# Side-chain swaps in a minibinder against a Neisseriales pyrophosphohydrolase

The target was a nucleoside triphosphate pyrophosphohydrolase family protein from Neisseriales, possibly one domain of it: MSDFVAARRDFMRRFDLPAPDAPRFEPVTLALWQTMLTEEWGEFATALADYSTLAEVDKAEARRRRAELAAEGVDLINVVIGLLVSQGLPVDAMFDAIHSANLAKCANGEVVRRADGKIMAAGRQGRRDRRRRSAGRSRARPTLKQGVAIG

The starting design was a 92-residue helical minibinder: MYIEELLEKVEKVLDDIKDMNVEEQRKVLMEIFLEFYKKNSDRLTIDDLAKIQKRLTVLSGGDPKLRNVFDYAVYKIMKLLQRKQIKERYLN

Folding the sequences together gives this model.
Amino acid sequence: MSDFVAARRDFMRRFDLPAPDAPRFEPVTLALWQTMLTEEWGEFATALADYSTLAEVDKAEARRRRAELAAEGVDLINVVIGLLVSQGLPVDAMFDAIHSANLAKCANGEVVRRADGKIMAAGRQGRRDRRRRSAGRSRARPTLKQGVAIG
Amino acid sequence: MYIEELLEKVEKVLDDIKDMNVEEQRKVLMEIFLEFYKKNSDRLTIDDLAKIQKRLTVLSGGDPKLRNVFDYAVYKIMKLLQRKQIKERYLN
Repeated sequence: MSDFVAARRDFMRRFDLPAPDAPRFEPVTLALWQTMLTEEWGEFATALADYSTLAEVDKAEARRRRAELAAEGVDLINVVIGLLVSQGLPVDAMFDAIHSANLAKCANGEVVRRADGKIMAAGRQGRRDRRRRSAGRSRARPTLKQGVAIG
Repeated sequence: MYIEELLEKVEKVLDDIKDMNVEEQRKVLMEIFLEFYKKNSDRLTIDDLAKIQKRLTVLSGGDPKLRNVFDYAVYKIMKLLQRKQIKERYLN
């Protein structure tokens, strides 16, 4: 996802599309991206409807419909990213924050506790009272009494 | 030079469309841009579109409404070009 954001920033820079460095409400630019988003959603919905009947077509047509859905999906992702970047919103930081919070929910579920001796959610983490600084920092992991990483 | 042909056609219609709303302006400009794309899609590059965008920004003269319509038209052509290239390179 961060690679998508960097690529979209590069595109917007090459095409002189506004991409402020900090949050800034830009209504004219917003209207542009809203228009493109509305149209792209329609194109994606069409590709998705065609995809939903994939079992009814031959292999060549199925390949074409998979490609169309993937292409429209990427186009939709790029328009959403462009809209957010056009308003200076911190897409990368927000993605990371949301992802970390989602992983913390898994660590807080009953299942994980190391999960039980074994069942481990991927991103547990989080608590960080004791840090070691051996290679700069040590944000420790399993040997810790684990809090949940927030953020 | 085919890029200059596009810019001349756009410049010629600016007075005719200046009083139209944004949706009508888009329709007029998209007709011009789609014709340009149909004629040139085999040689048109993303770098050419970026050059076109910069020239259109100058042509907009600081009018944010016109800039918006130009940005829309270039973006739509860029999508068409990318999709053509993806279809030529389909994987799976």

The target's site combined a hydrophobic stretch, including Phe11, Phe15, Leu17, Leu32 and Met36, with an acidic patch formed by Glu39, Glu40, Glu43, Glu68, Glu72 and Asp75. Arg14 and the loop residue Asp16 flanked Phe15. The binder's third helix lay against Phe15, while its fourth reached across to the acidic patch.

All structures and binding effects described here were computed, and none was measured in a laboratory. Each step made two swaps in the parent, meaning the best design up to that point.

## Step 1: R67K and N68S

The short version for R67K with N68S: better predicted binding. On the binder's fourth helix, Lys67 preserved the arginine's salt bridge and backbone hydrogen bond to target Asp16. Ser68 only grazed target Val28 and Leu32, giving up the asparagine's hydrogen bond to the Val28 backbone.

Elsewhere, binder Thr57 gained a hydrogen bond to Asp16, and binder Tyr72 reached Leu32. These additions may have outweighed the loss. The pair became the parent.

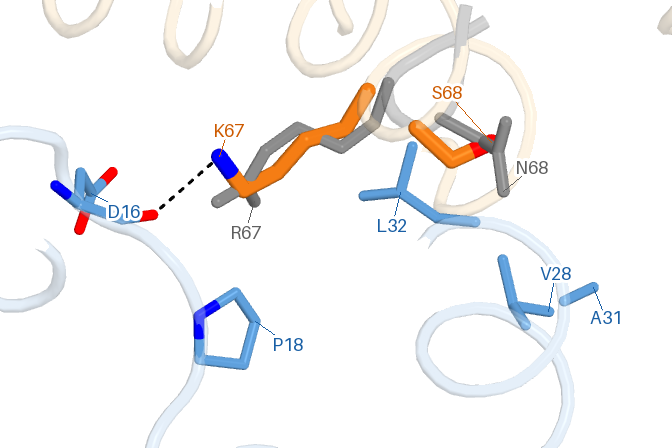
R67K and N68S near target Asp16, Pro18, Val28 and Leu32, with old side chains in gray, new ones in orange and target residues in blue. Each close-up shows one of several predicted models, with close polar atoms joined by dashes; a bond that most other predictions lack is treated as absent in the text.

## Step 2: I46M and M78V

Incorporating I46M and M78V was predicted to boost affinity. On the third helix, Met46 largely gave up the isoleucine's contact with target Phe15. On the fourth, Val78 touched both Phe11 and Phe15, where methionine had met only Phe11. A compact, branched side chain plausibly fitted these rings better, though neither swap was tried alone. Both were carried forward.

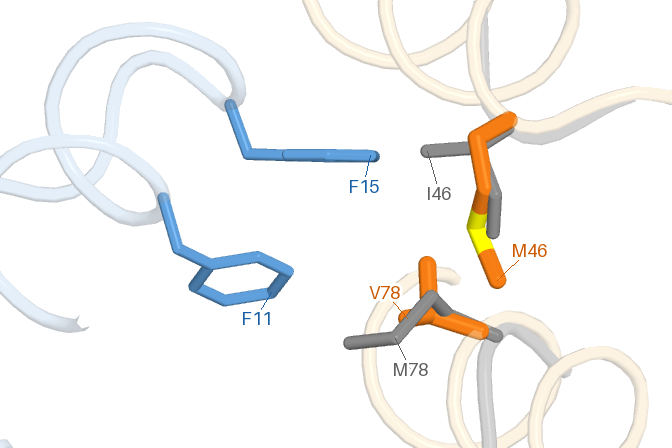
M78V and I46M with target Phe11 and Phe15.

## Step 3: R26E and M46I

The predicted effect of R26E and M46I was weaker binding. Arg26, on the binder's second helix, had rested against target Thr35 and hydrogen-bonded to it. Glutamate, shorter and oppositely charged, made no lasting contact. Restoring Ile46 recovered contact with target Phe15, but apparently did not compensate. The parent stayed.

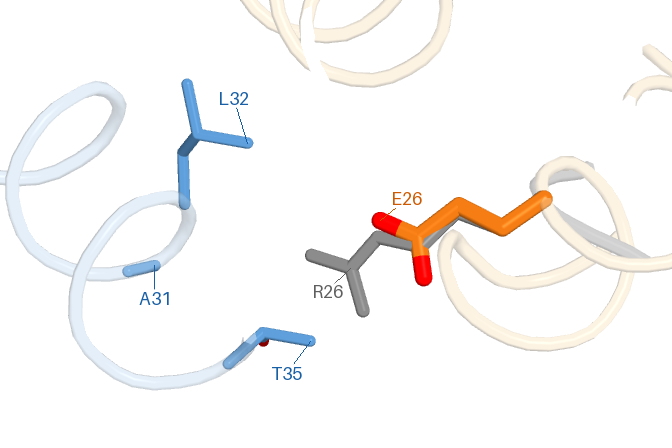
R26E beside target Ala31, Leu32 and Thr35.

## Step 4: D71E and R83V

With D71E and R83V, the modelled binder held the target less firmly. Both sat on the fourth helix. The longer Glu71 kept the aspartate's contact with target Leu17 and added Leu32. Val83 lost the arginine's salt bridges to target Glu68, Glu72 and Asp75, and binder Gln53 lost its hydrogen bond to the Phe15 backbone.

The missing polar contacts could explain the decline, as could extra reach of a carboxylate into a hydrophobic area. Neither swap was kept.

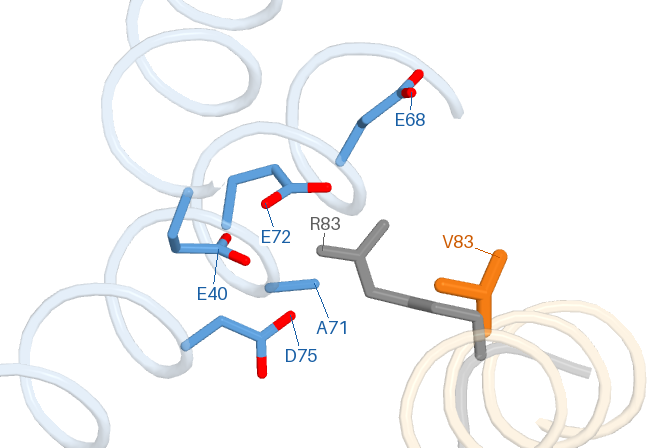
R83V facing target Glu68, Ala71, Glu72 and Asp75.

## Step 5: R83N and L91Q

Per the model, R83N with L91Q probably left recognition of the target intact. Asn83 also surrendered the salt bridges, only brushing target Glu72 and Asp75. Near the binder's C-terminus, Gln91 traded leucine's contact with target Arg63 for a faint one with Arg64.

Binder Gln82 gained a hydrogen bond to Asp75, perhaps offsetting the losses. Arg83 therefore looked replaceable in this setting, a caution against blaming its removal alone for step 4. The parent was unchanged.

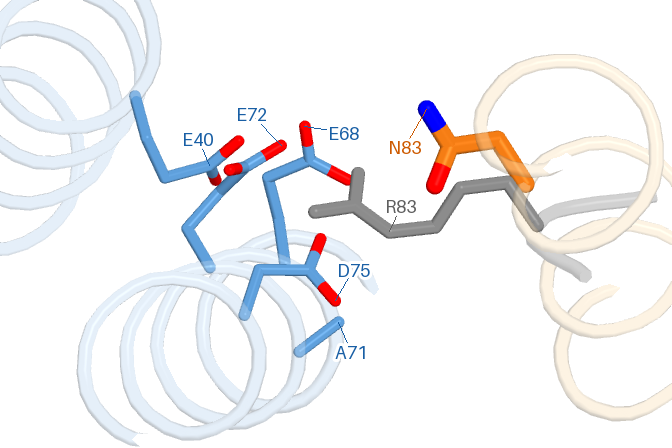
R83N facing target Glu68, Glu72 and Asp75.

## Step 6: Q53A and L59I

The short version for Q53A with L59I: better predicted binding. Both lay on the third helix. Ala53 lost glutamine's hydrogen bond to the backbone of target Phe15 but still nestled against that residue. Position 59 had no lasting target contact before or after, while binder Lys65 newly met target Val28.

A small side chain may have let the helix settle more comfortably, although an indirect effect of Ile59 could not be excluded. This design became the parent.

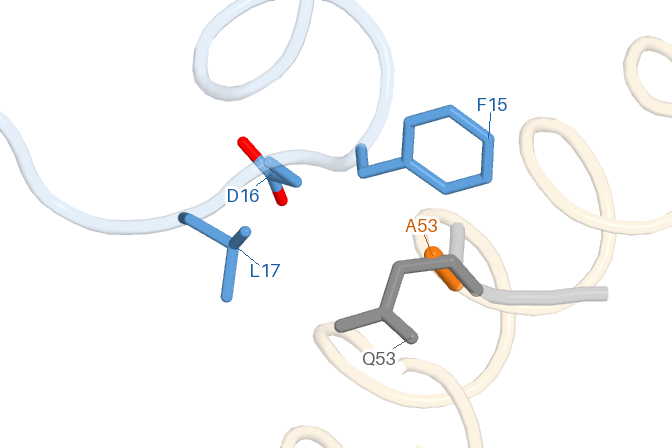
Q53A next to target Phe15, Asp16 and Leu17.

## Step 7: Y90F and L91V

Incorporating Y90F and L91V was not expected to alter affinity. At the end of the fourth helix, Tyr90 had leaned on target Ala67, and Leu91 on Arg64 and Ala67. Removing the hydroxyl and shortening the leucine erased these contacts, suggesting that the tip contributed little. The parent was retained.

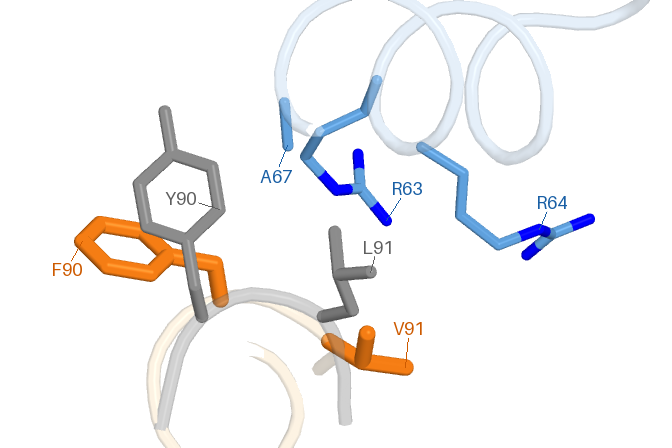
L91V and Y90F near target Arg63, Arg64 and Ala67.

## Step 8: K12E and E24D

The predicted effect of K12E and E24D was neither stronger nor weaker binding. These positions, on the binder's first and second helices, made no lasting target contact in either design. Even a charge reversal seemed tolerable away from the interface. The swaps were not adopted.

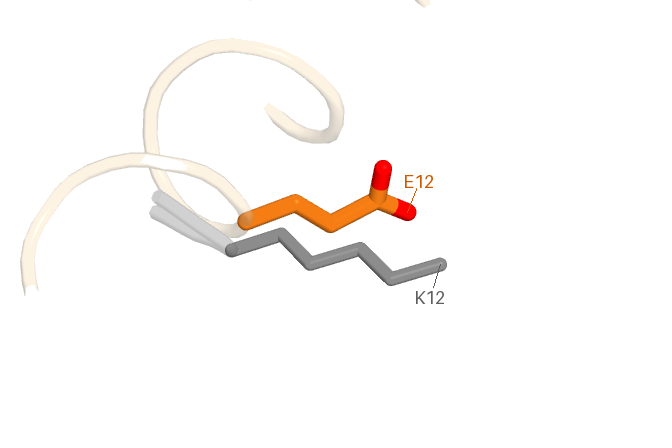
K12E, with no target residue close enough to be drawn.

## Step 9: A50D and S68I

With A50D and S68I, the binder was predicted to hold the target far less firmly. On the third helix, Asp50 exchanged alanine's contact with target Phe15 for a salt bridge to Arg14. Ile68 pressed against target Val28 and Leu32, which serine had only skimmed.

Meanwhile, binder Leu49 lost Phe15 and binder Arg26 lost Thr35. A charge beside the aromatic ring, or added bulk at 68, may have shifted the binder at a cost the new contacts could not repay. Both swaps were dropped.

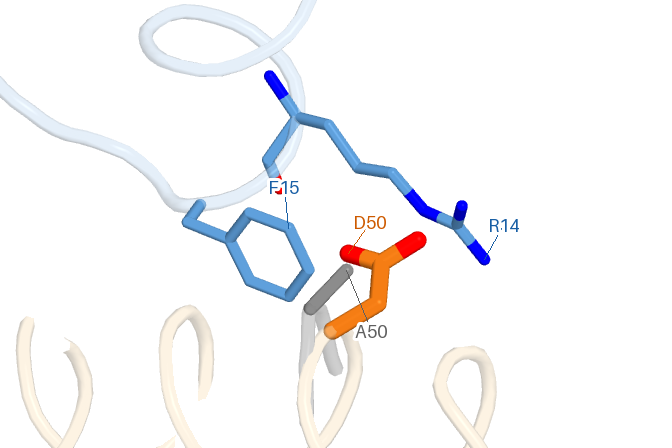
A50D with target Arg14 and Phe15.

## Step 10: A53F and K54D

Per the model, A53F with K54D probably impaired recognition of the target severely. Phe53 still touched target Phe15, but binder Leu49 no longer did, hinting at crowding. Next along the helix, Asp54 lost lysine's hydrogen bond to the target Arg14 backbone and placed a negative charge near target Asp16.

Crowding and repulsion were both plausible causes, and a regained salt bridge from binder Lys67 to Asp16 did not rescue the design. The parent stood.

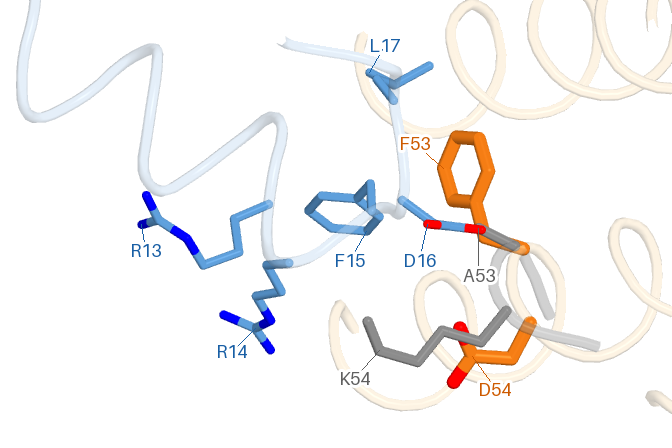
K54D and A53F near target Arg14, Phe15, Asp16 and Leu17.

## Step 11: A53L and L91A

The short version for A53L with L91A: worse predicted binding. Leu53 kept target Phe15 and added Leu17, while Ala91 lost target Arg64 and Ala67. Binder Asp71 gained Leu32, and binder Lys65 let go of Val28.

Since other replacements of Leu91 had been tolerated, bulk at 53 was the stronger suspect. Designs with glutamine, phenylalanine or leucine there all trailed the alanine parent, though each also differed elsewhere. That parent was kept.

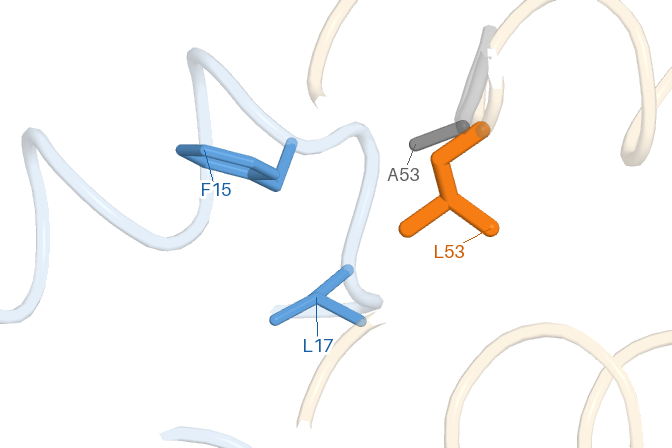
A53L against target Phe15 and Leu17.

## Step 12: K79P and R83E

Incorporating K79P and R83E was predicted to reduce affinity. Binder Lys79 had formed salt bridges with target Glu40, Glu43, Glu72 and Asp75, and Arg83 with Glu68 and Glu72. Neither replacement engaged the target. Binder Tyr75 also lost its hydrogen bond to target Arg8, although binder Ser68 moved against Leu32.

The pair removed positive charge facing the acidic patch, and proline, lacking a backbone NH, may also have distorted the fourth helix. It was not carried forward.

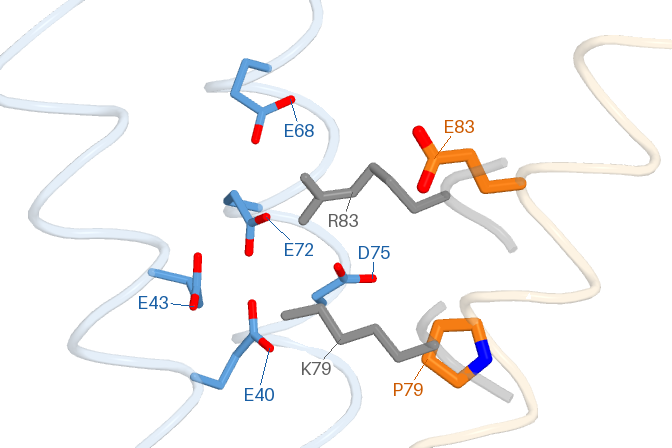
K79P and R83E opposite target Glu40, Glu43, Glu68, Glu72 and Asp75.

## Step 13: K65Q and L91E

The expected effect of K65Q and L91E was essentially unchanged binding. Near the start of the fourth helix, Gln65 retained only a trace of lysine's contact with target Val28. At the other end, Glu91 lost target Arg64 and Ala67 and formed no salt bridge. Both positions appeared peripheral, and the parent remained.

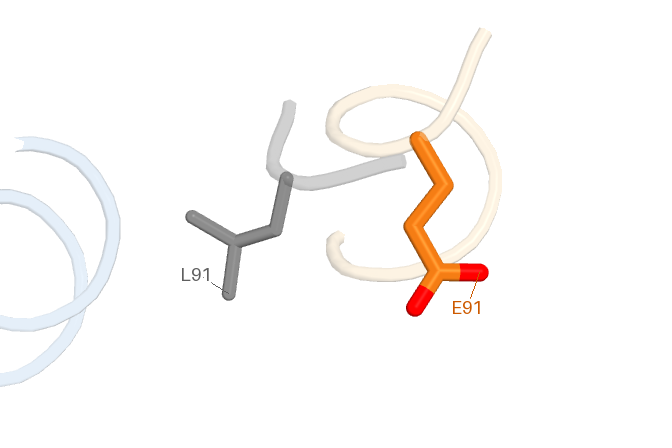
L91E, with the old binder laid onto the new pose and no target residue close enough to be drawn.

## Step 14: T57H and Y72A

With T57H and Y72A, the modelled binder held the target less firmly. On the third helix, His57 preserved threonine's hydrogen bond to target Asp16 and lay closer against it. On the fourth, Tyr72 had covered target Leu32, Thr35, Met36 and Glu39, hydrogen-bonding to the last. Alanine merely grazed Leu32.

Binder Lys79 also lost its salt bridges to target Glu72 and Asp75. Removal of the broad aromatic ring was the likelier cause. The swaps were discarded.

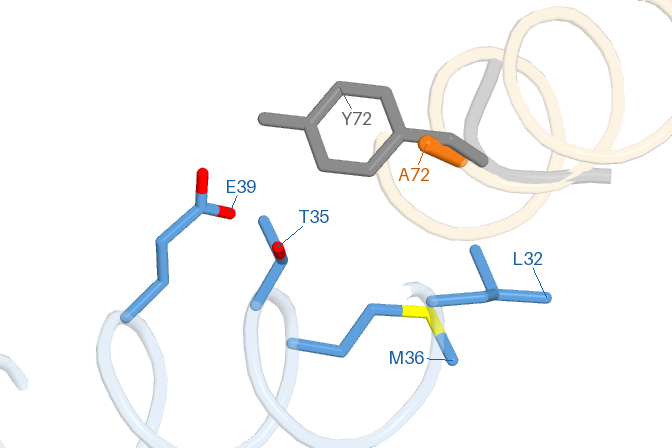
Y72A facing target Leu32, Thr35, Met36 and Glu39.

## Step 15: K54S and Y72E

Per the model, K54S with Y72E probably impaired recognition of the target. Ser54 lost lysine's hydrogen bond to the target Arg14 backbone. The binder's new Glu72 kept only target Leu32 from the tyrosine's footprint and put a like charge beside target Glu39. Binder Arg26 and Lys65 also lost Thr35 and Val28, respectively.

Lost packing and charge repulsion may both have contributed, and the parent was retained.

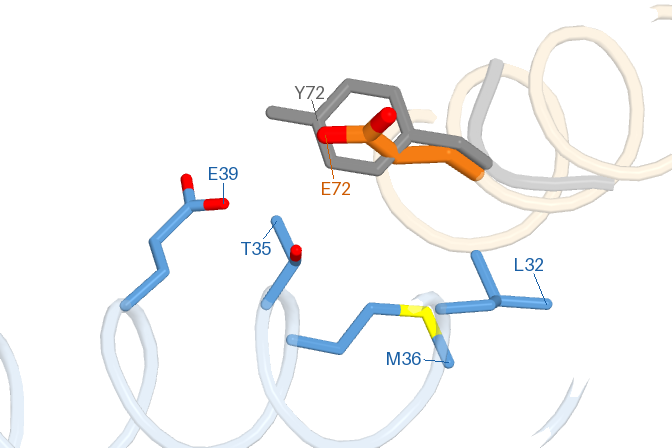
Y72E facing target Leu32, Thr35, Met36 and Glu39.

## The overall best design

The best design came from step 6 and carried I46M, Q53A, L59I, R67K, N68S and M78V. It was predicted to bind far better than the start, with a confidently modelled interface.

Its sequence was: MYIEELLEKVEKVLDDIKDMNVEEQRKVLMEIFLEFYKKNSDRLTMDDLAKIAKRLTVISGGDPKLKSVFDYAVYKIVKLLQRKQIKERYLN

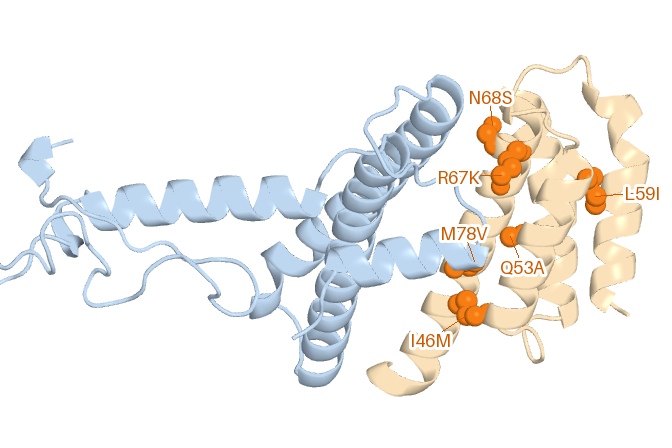
The whole final complex, with the target pale blue, the binder pale orange and side chains that differ from the start as orange spheres.

## What this target wants from a binder

The predictions favored a close hydrophobic fit around target Phe15, supplied by binder Leu49, Ala50, Ala53 and Val78, with small side chains at 50 and 53. Binder Tyr72 offered a ring for target Leu32 and Met36 and a hydroxyl for Glu39. Binder Tyr75, never swapped, covered target Phe11, Trp33, Met36 and Val79 and hydrogen-bonded to Arg8.

Around this core, the favored design set positive side chains against the acidic patch: binder Lys76, Lys79 and the more replaceable Arg83. Hydrogen-bond donors at binder positions 26, 54, 57 and 67 met target Thr35, Arg14 and Asp16. Positions 12, 24, 65, 90 and 91 appeared tolerant.

Because swaps came in pairs, the warnings remained inferences. The predictions argued against bulk at binder 53 and possibly 68, acidic residues at 26, 50, 54 or 72, removal of the Tyr72 ring, and proline at 79. They favored preserving the fit of the whole interface over adding contacts at any one position.